Target, a DUF4911 domain-containing protein from Myxococcota: MVGDGMVIRRIVIRAADVVFLKGIVEAHEGIAQVFAENGGDLTLAAPADRQAELDQLVDSLLLEIPGHPRP

Starting minibinder, 87 residues: SPGETELEIARRYHRRLVRLAVRRVLRGDKGAKDEKKELLREYLRETKHKEDVERIYRKFVNARSLAEVKEGYFAMQRLLARLKREQ

In silico complex, binder last:
Amino acid sequence: MVGDGMVIRRIVIRAADVVFLKGIVEAHEGIAQVFAENGGDLTLAAPADRQAELDQLVDSLLLEIPGHPRP
Amino acid sequence: SPGETELEIARRYHRRLVRLAVRRVLRGDKGAKDEKKELLREYLRETKHKEDVERIYRKFVNARSLAEVKEGYFAMQRLLARLKREQ
Repeated sequence: MVGDGMVIRRIVIRAADVVFLKGIVEAHEGIAQVFAENGGDLTLAAPADRQAELDQLVDSLLLEIPGHPRP
Repeated sequence: SPGETELEIARRYHRRLVRLAVRRVLRGDKGAKDEKKELLREYLRETKHKEDVERIYRKFVNARSLAEVKEGYFAMQRLLARLKREQ
């Protein structure tokens, strides 16, 4: 059951883009929750069965919004 | 829907428009164009801010990058803030 839970993506973006990125993720209702920790430090949490969809969205966004993954 | 405030209607419309615009920019989803037109028609029937809604819609239809979608997104946020104050 440990692998049935949530999956996490952690990214760093500019603080100025946080509201916009949260708006994009929220517009994809049901995919992920976004937690903003320190300015541009974001954690996105999704059900494990949505991991591919979350990864596709996040990877595509990072091609357009300055930012990078973090551990 | 019966009983919805203009703010609730705007939030619902704005979420769908953002999603469609982002998908078009990131994936080239051609089907989104017709859906965006239908959403515009629905929203125009229910808003007193028709000129602002049309201007925002044009920003999303003409957006070719996430930077341009961002401009539309914050124009929508300003309209939502105005609607919230009007209630």

The site was a largely helical, hydrophobic patch formed by target Val19, Phe20, Gly23, Ile24, Ala27, Leu61 and Ile65, with the polar Arg14, Asp17, His28, Ser60 and Glu64 around it. The binder initially covered it with two helices, using Val18, Arg19, Val22 and Leu26 from helix 1 and Leu66, Val69, Lys70, Tyr73 and Phe74 from helix 4.

All structures and binding effects here were computed rather than measured, so they may be mistaken. Each design was built on, and compared with, the best one up to that point, which I call the template.

Design 1 made the swap p.Lys70Arg in helix 4 and ranked higher, becoming the template. The lysine had formed a salt bridge with target Asp17 and rested against Phe20, close to the like charge of Arg14. Arginine kept the bridge and the packing and added a hydrogen bond to the backbone of target Ala16. Its broad guanidinium group can serve several acceptors at once, which probably accounts for the gain.

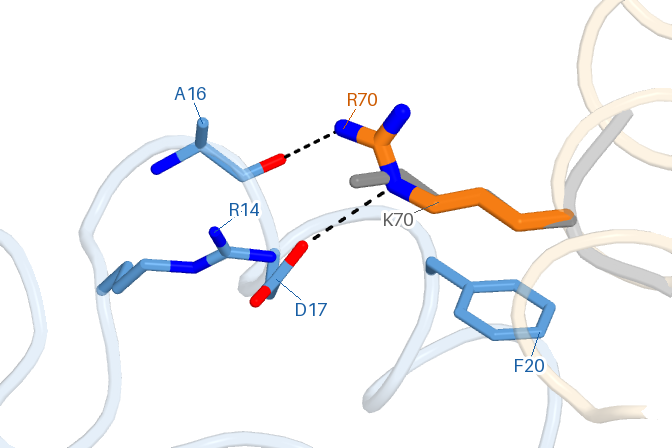
Binder p.Lys70Arg, with the old side chain in gray, the new one in orange, and target Arg14, Ala16, Asp17 and Phe20 in blue. These views use one predicted model apiece and draw its polar contacts as dashes; only those that persist from model to model count as bonds in the text.

Design 2, p.Lys36Met in helix 2, was expected to reduce affinity sharply. Lys36 had made no lasting contact with the target, yet with methionine there the binder could not be placed reliably. The contacts do not explain this.

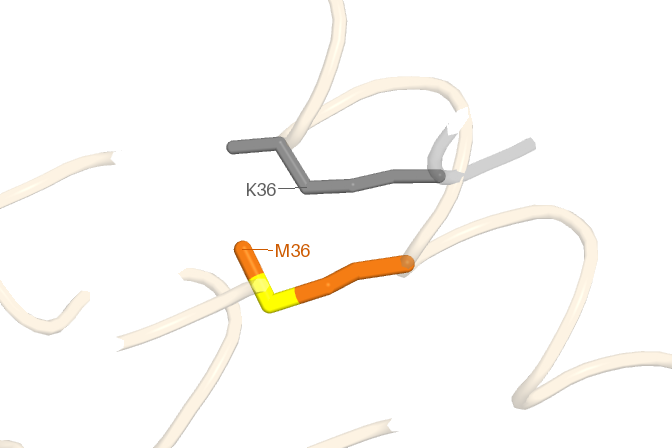
Binder p.Lys36Met, with no target residue near enough to draw.

Design 3 combined p.Leu66Lys and p.Tyr73Phe in helix 4 and ranked far lower. In the template, Leu66 lay against target Glu64 and Ile65, with a backbone hydrogen bond to Glu64, while Tyr73 covered target Phe20 and Gly23. The variant had no dependable binding mode. A charge at a hydrophobic contact was a plausible cause, but this pair alone could not assign the blame.

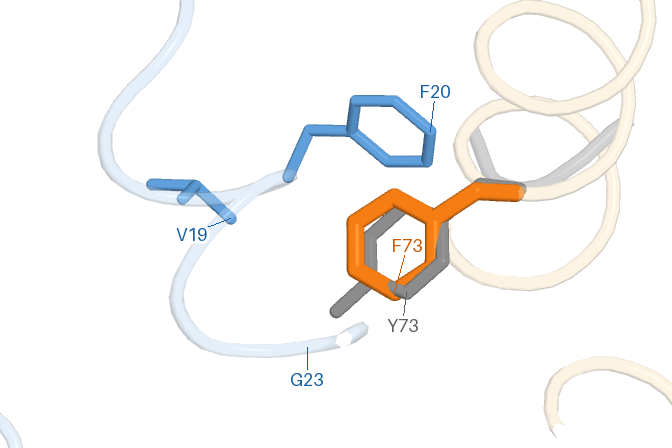
The p.Tyr73Phe swap near target Val19, Phe20 and Gly23, with the variant laid onto the template's pose.

With p.Phe74Tyr, also in helix 4, design 4 fell far below the template. Phe74 had nestled against target Val19 and Phe20, whereas the tyrosine held no steady contact, although binder Leu66 now reached Phe20. The added hydroxyl may have been hard to accommodate on that nonpolar surface.

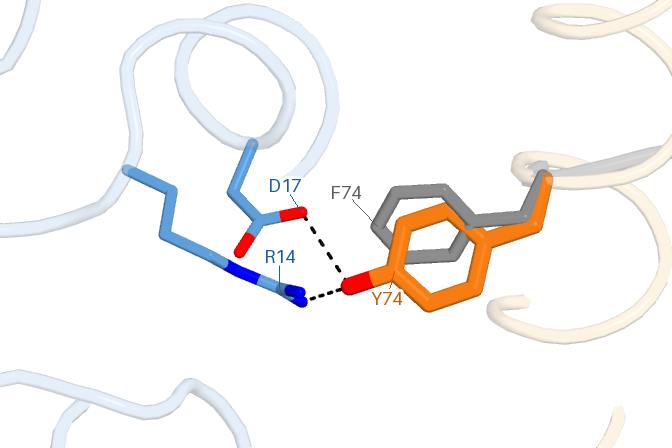
The p.Phe74Tyr swap with target Arg14 and Asp17, the old binder laid onto the new pose.

Design 5 carried two helix 1 swaps, p.Arg19Glu and p.Leu26Tyr, and a large loss of affinity was predicted. Arg19 had lain across target Ala27 and His28 and paired with Glu29, while Leu26 met target Ser60, Leu61 and Glu64. No convincing complex emerged. Glutamate could have repelled Glu29, or the bulkier tyrosine could have crowded its neighbours, and the two effects were not separated.

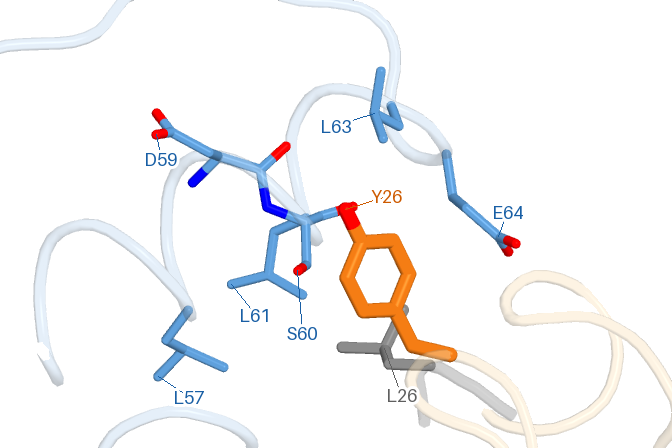
The p.Leu26Tyr swap laid onto the template's pose, among target residues including Leu57, Ser60, Leu61 and Glu64.

Design 6, p.Arg23Asp in helix 1, left the ranking essentially unchanged and was not kept. The arginine had only grazed target His28, and aspartate formed a hydrogen bond to it. Meanwhile, binder Arg19 lost its salt bridge to target Glu29, so one polar interaction may simply have been traded for another.

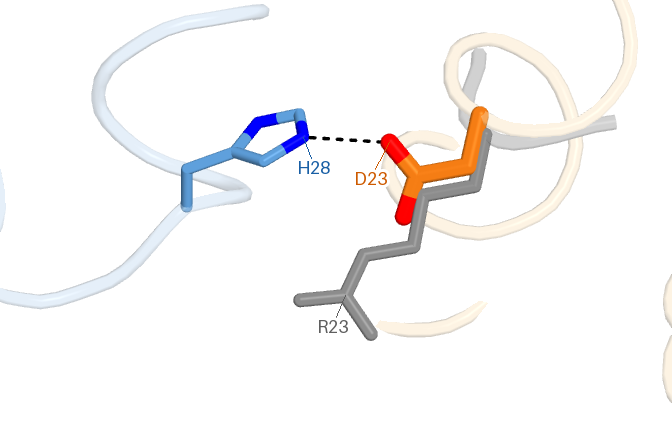
Binder p.Arg23Asp beside target His28.

Design 7 paired p.Leu66Glu with p.Arg70Gly in helix 4 and was expected to reduce affinity greatly. The binder shifted to a different pose. Position 66 left target Glu64 and Ile65 for Gly3 and Asp4, hydrogen bonding to the backbone of Asp4 and Gly5. Gly70 merely brushed target Gly5, with none of arginine's links to Ala16, Asp17 and Phe20. The new hydrogen bonds apparently could not replace those two anchors.

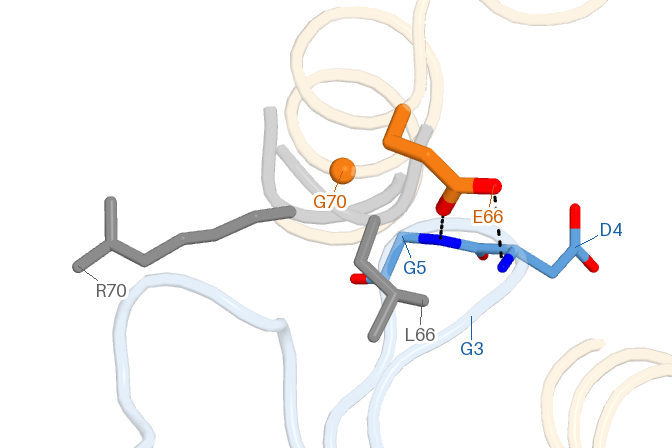
The p.Leu66Glu and p.Arg70Gly swaps near target Gly3, Asp4 and Gly5, with the old binder laid onto the new pose.

Design 8 introduced p.Arg15Tyr in helix 1 and ranked much lower. Arg15 had made only glancing contact with target Ala27, but the tyrosine variant's placement was uncertain. So little lost contact hardly explains the drop, though a rigid ring may have fitted this edge less well than a flexible chain.

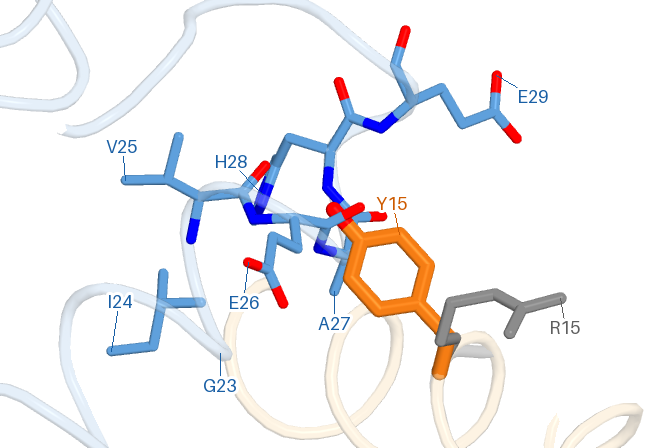
The p.Arg15Tyr variant laid onto the template's pose, beside the target stretch from Gly23 to Glu29.

Predicted affinity dropped steeply in design 9, p.Tyr73Leu. The helix 4 tyrosine had spanned target Phe20 and Gly23, and leucine gave no trustworthy pose. Glycine leaves a shallow spot on a helix, which a flat ring probably covers better than a shorter, branched side chain.

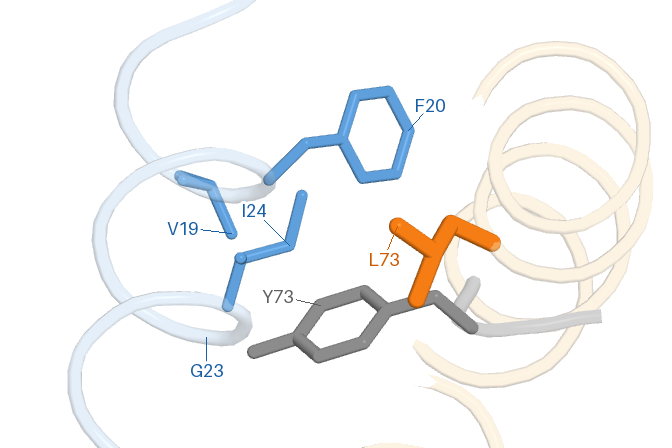
Binder p.Tyr73Leu with target Val19, Phe20, Gly23 and Ile24.

Design 10, p.Gly72Ala, was expected to enhance affinity and became the template, with Arg70 retained. Neither residue at this helix 4 position made steady contact with the target, but binder Leu66 gained packing against target Phe20. Alanine favors a helix much more than glycine does, so it may have steadied the segment carrying the contact residues.

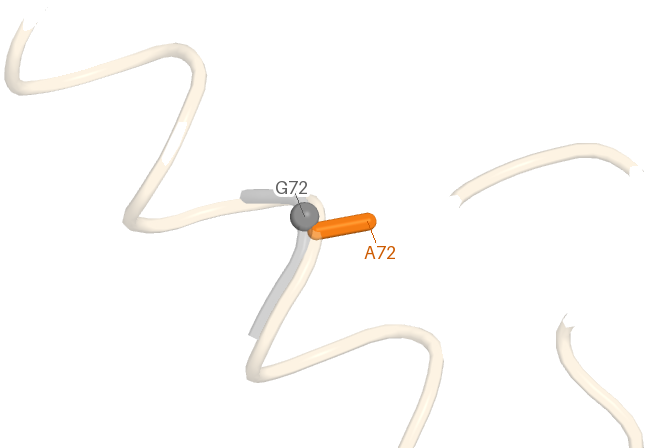
Binder p.Gly72Ala, with no target residue within drawing range.

In design 11, p.Val18His in helix 1 sent the ranking far down. Valine had made a compact, nonpolar contact with target Ala27, and with histidine the complex was no longer modelled with confidence. The larger, more polar ring was probably a poor match for that spot.

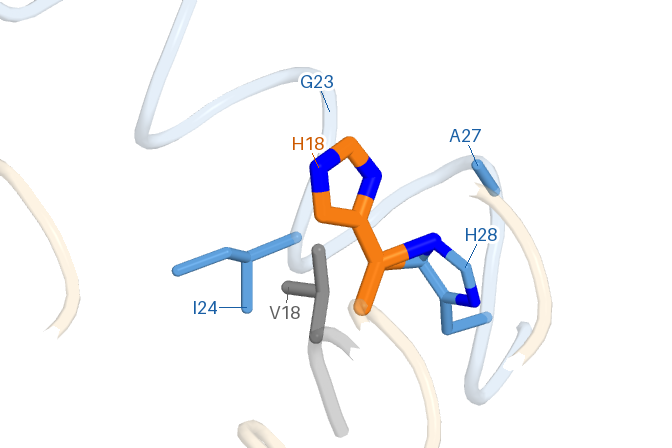
Binder p.Val18His with target Gly23, Ile24, Ala27 and His28.

Design 12 combined p.Glu68Asp and p.Tyr73Phe in helix 4 and ranked higher, so both swaps entered the template. Position 68 had no stable target contact before or after. Phe73 kept target Phe20 and Gly23 and added Val19. Elsewhere, binder Val18 reached target Ile24 and binder Leu66 reached target Leu61, suggesting a closer fit overall. Since design 3 had also contained Phe73, Lys66 now looked the likelier problem there, although the backgrounds differed.

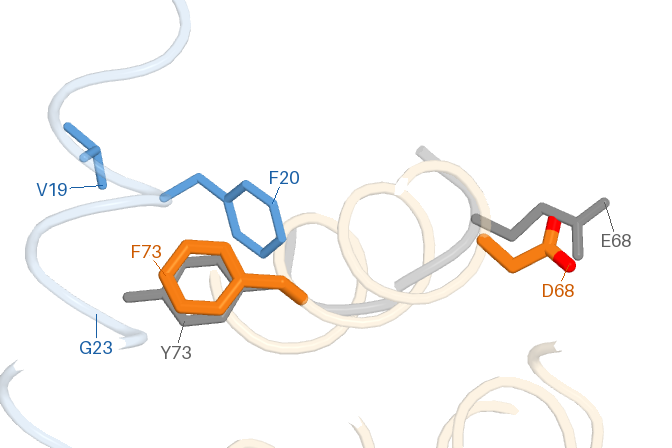
The p.Tyr73Phe and p.Glu68Asp swaps, with target Val19, Phe20 and Gly23.

Design 13 made the reversal p.Phe73Tyr while keeping Asp68, and it ranked far lower. Tyrosine still met target Phe20 and Gly23 but lost Val19, and binder Val18 lost target Ile24. A new contact between binder Val22 and target His28 did not compensate. This isolated position 73 and showed that phenylalanine was preferred in this background, perhaps because a hydroxyl hindered close seating on the hydrophobic patch.

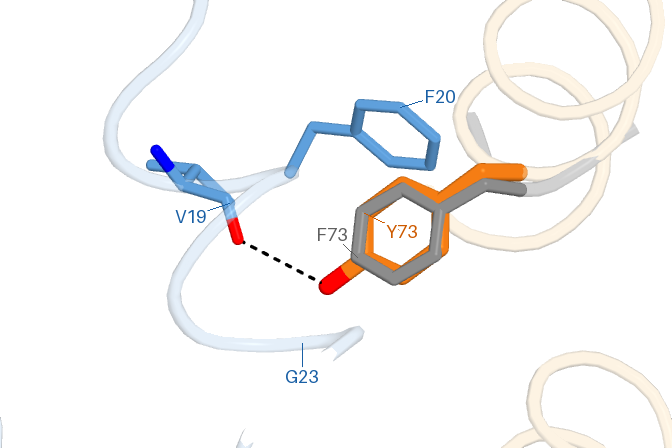
Binder p.Phe73Tyr facing target Val19, Phe20 and Gly23.

Design 14, p.Glu86Leu at the end of helix 4, was expected to reduce affinity. Neither side chain engaged the target steadily, and binder Val22 gained contact with target His28, so the interface offered no clear reason for the decline.

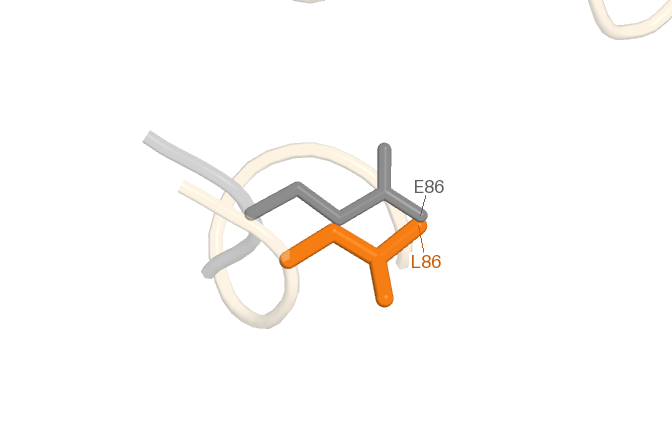
Binder p.Glu86Leu, too far from the target for any of its residues to appear.

The p.Leu66Tyr swap put design 15 far below the template. From helix 4, leucine had touched target Phe20, Leu61, Glu64 and Ile65. Tyrosine kept Leu61 and Glu64, including the backbone hydrogen bond, and picked up Ser60, but gave up Phe20 and Ile65. Binder Arg19 also lost its packing on target His28, as did binder Leu26 on target Leu61. The larger ring seemed to disturb the fit of both contacting helices.

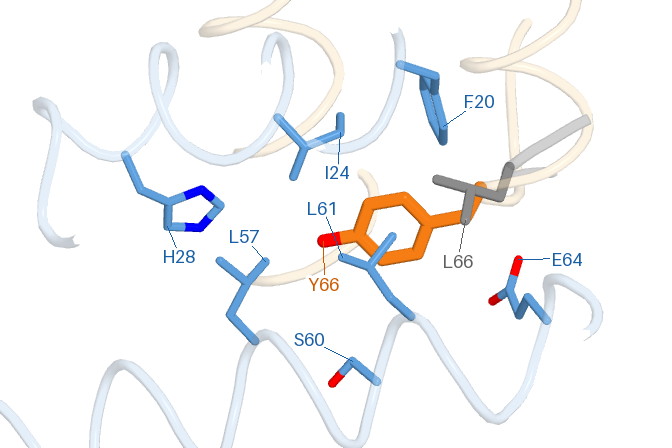
Binder p.Leu66Tyr among target residues including Phe20, Ser60, Leu61 and Glu64.

Design 16, p.Phe73Gln in helix 4, was expected to reduce affinity by a wide margin. The ring had covered target Val19, Phe20 and Gly23, and no reliable pose was found with glutamine. A flexible, polar amide was presumably a poor substitute, consistent with the preference for phenylalanine over tyrosine and for a ring over leucine.

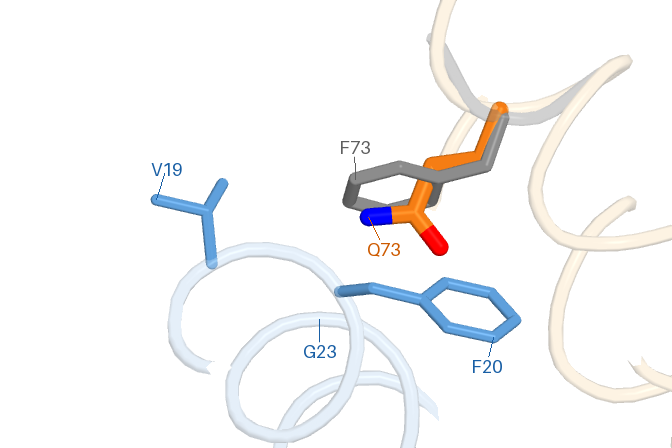
The p.Phe73Gln variant laid onto the template's pose, with target Val19, Phe20 and Gly23.

The best overall was design 12, carrying p.Glu68Asp, p.Lys70Arg, p.Gly72Ala and p.Tyr73Phe. It ranked far higher than the starting binder, and its interface was predicted with confidence.

Its sequence: SPGETELEIARRYHRRLVRLAVRRVLRGDKGAKDEKKELLREYLRETKHKEDVERIYRKFVNARSLADVREAFFAMQRLLARLKREQ

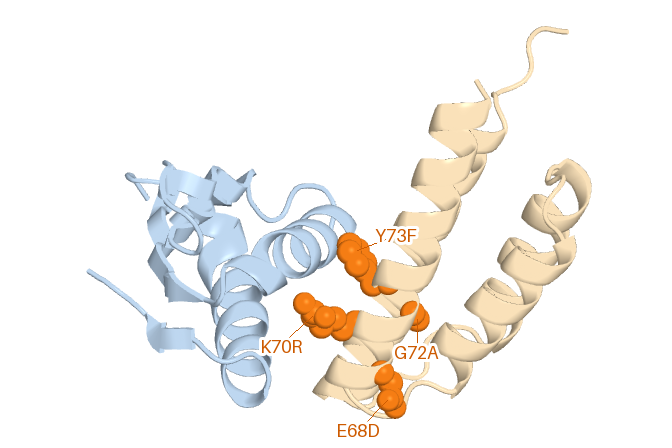
The whole final complex, with the target in pale blue, the binder in pale orange and the side chains that differ from the start as orange spheres.

For this target, the predictions favored a hydrophobic cluster around target Phe20, supplied by binder Leu66, Val69, Phe73 and Phe74. Positions 73 and 74 did best with plain aromatic rings, and 66 with leucine. Arginine suited position 70, where it bound target Asp17 and the Ala16 backbone despite the nearby Arg14, and alanine was preferred to glycine at 72. On helix 1, the best design kept the small Val18 and Val22 against target Ile24, Arg19 over target Ala27 and His28, and Leu26 against target Ser60 and Leu61.

The predictions disfavored tyrosine at binder positions 15, 66, 73 and 74, leucine or glutamine at 73, and histidine at 18. Charges at 66, glycine at 70, glutamate at 19 and tyrosine at 26 also fared poorly, though only paired swaps tested them. Even away from the interface, the charged Lys36 and Glu86 ranked above their hydrophobic replacements.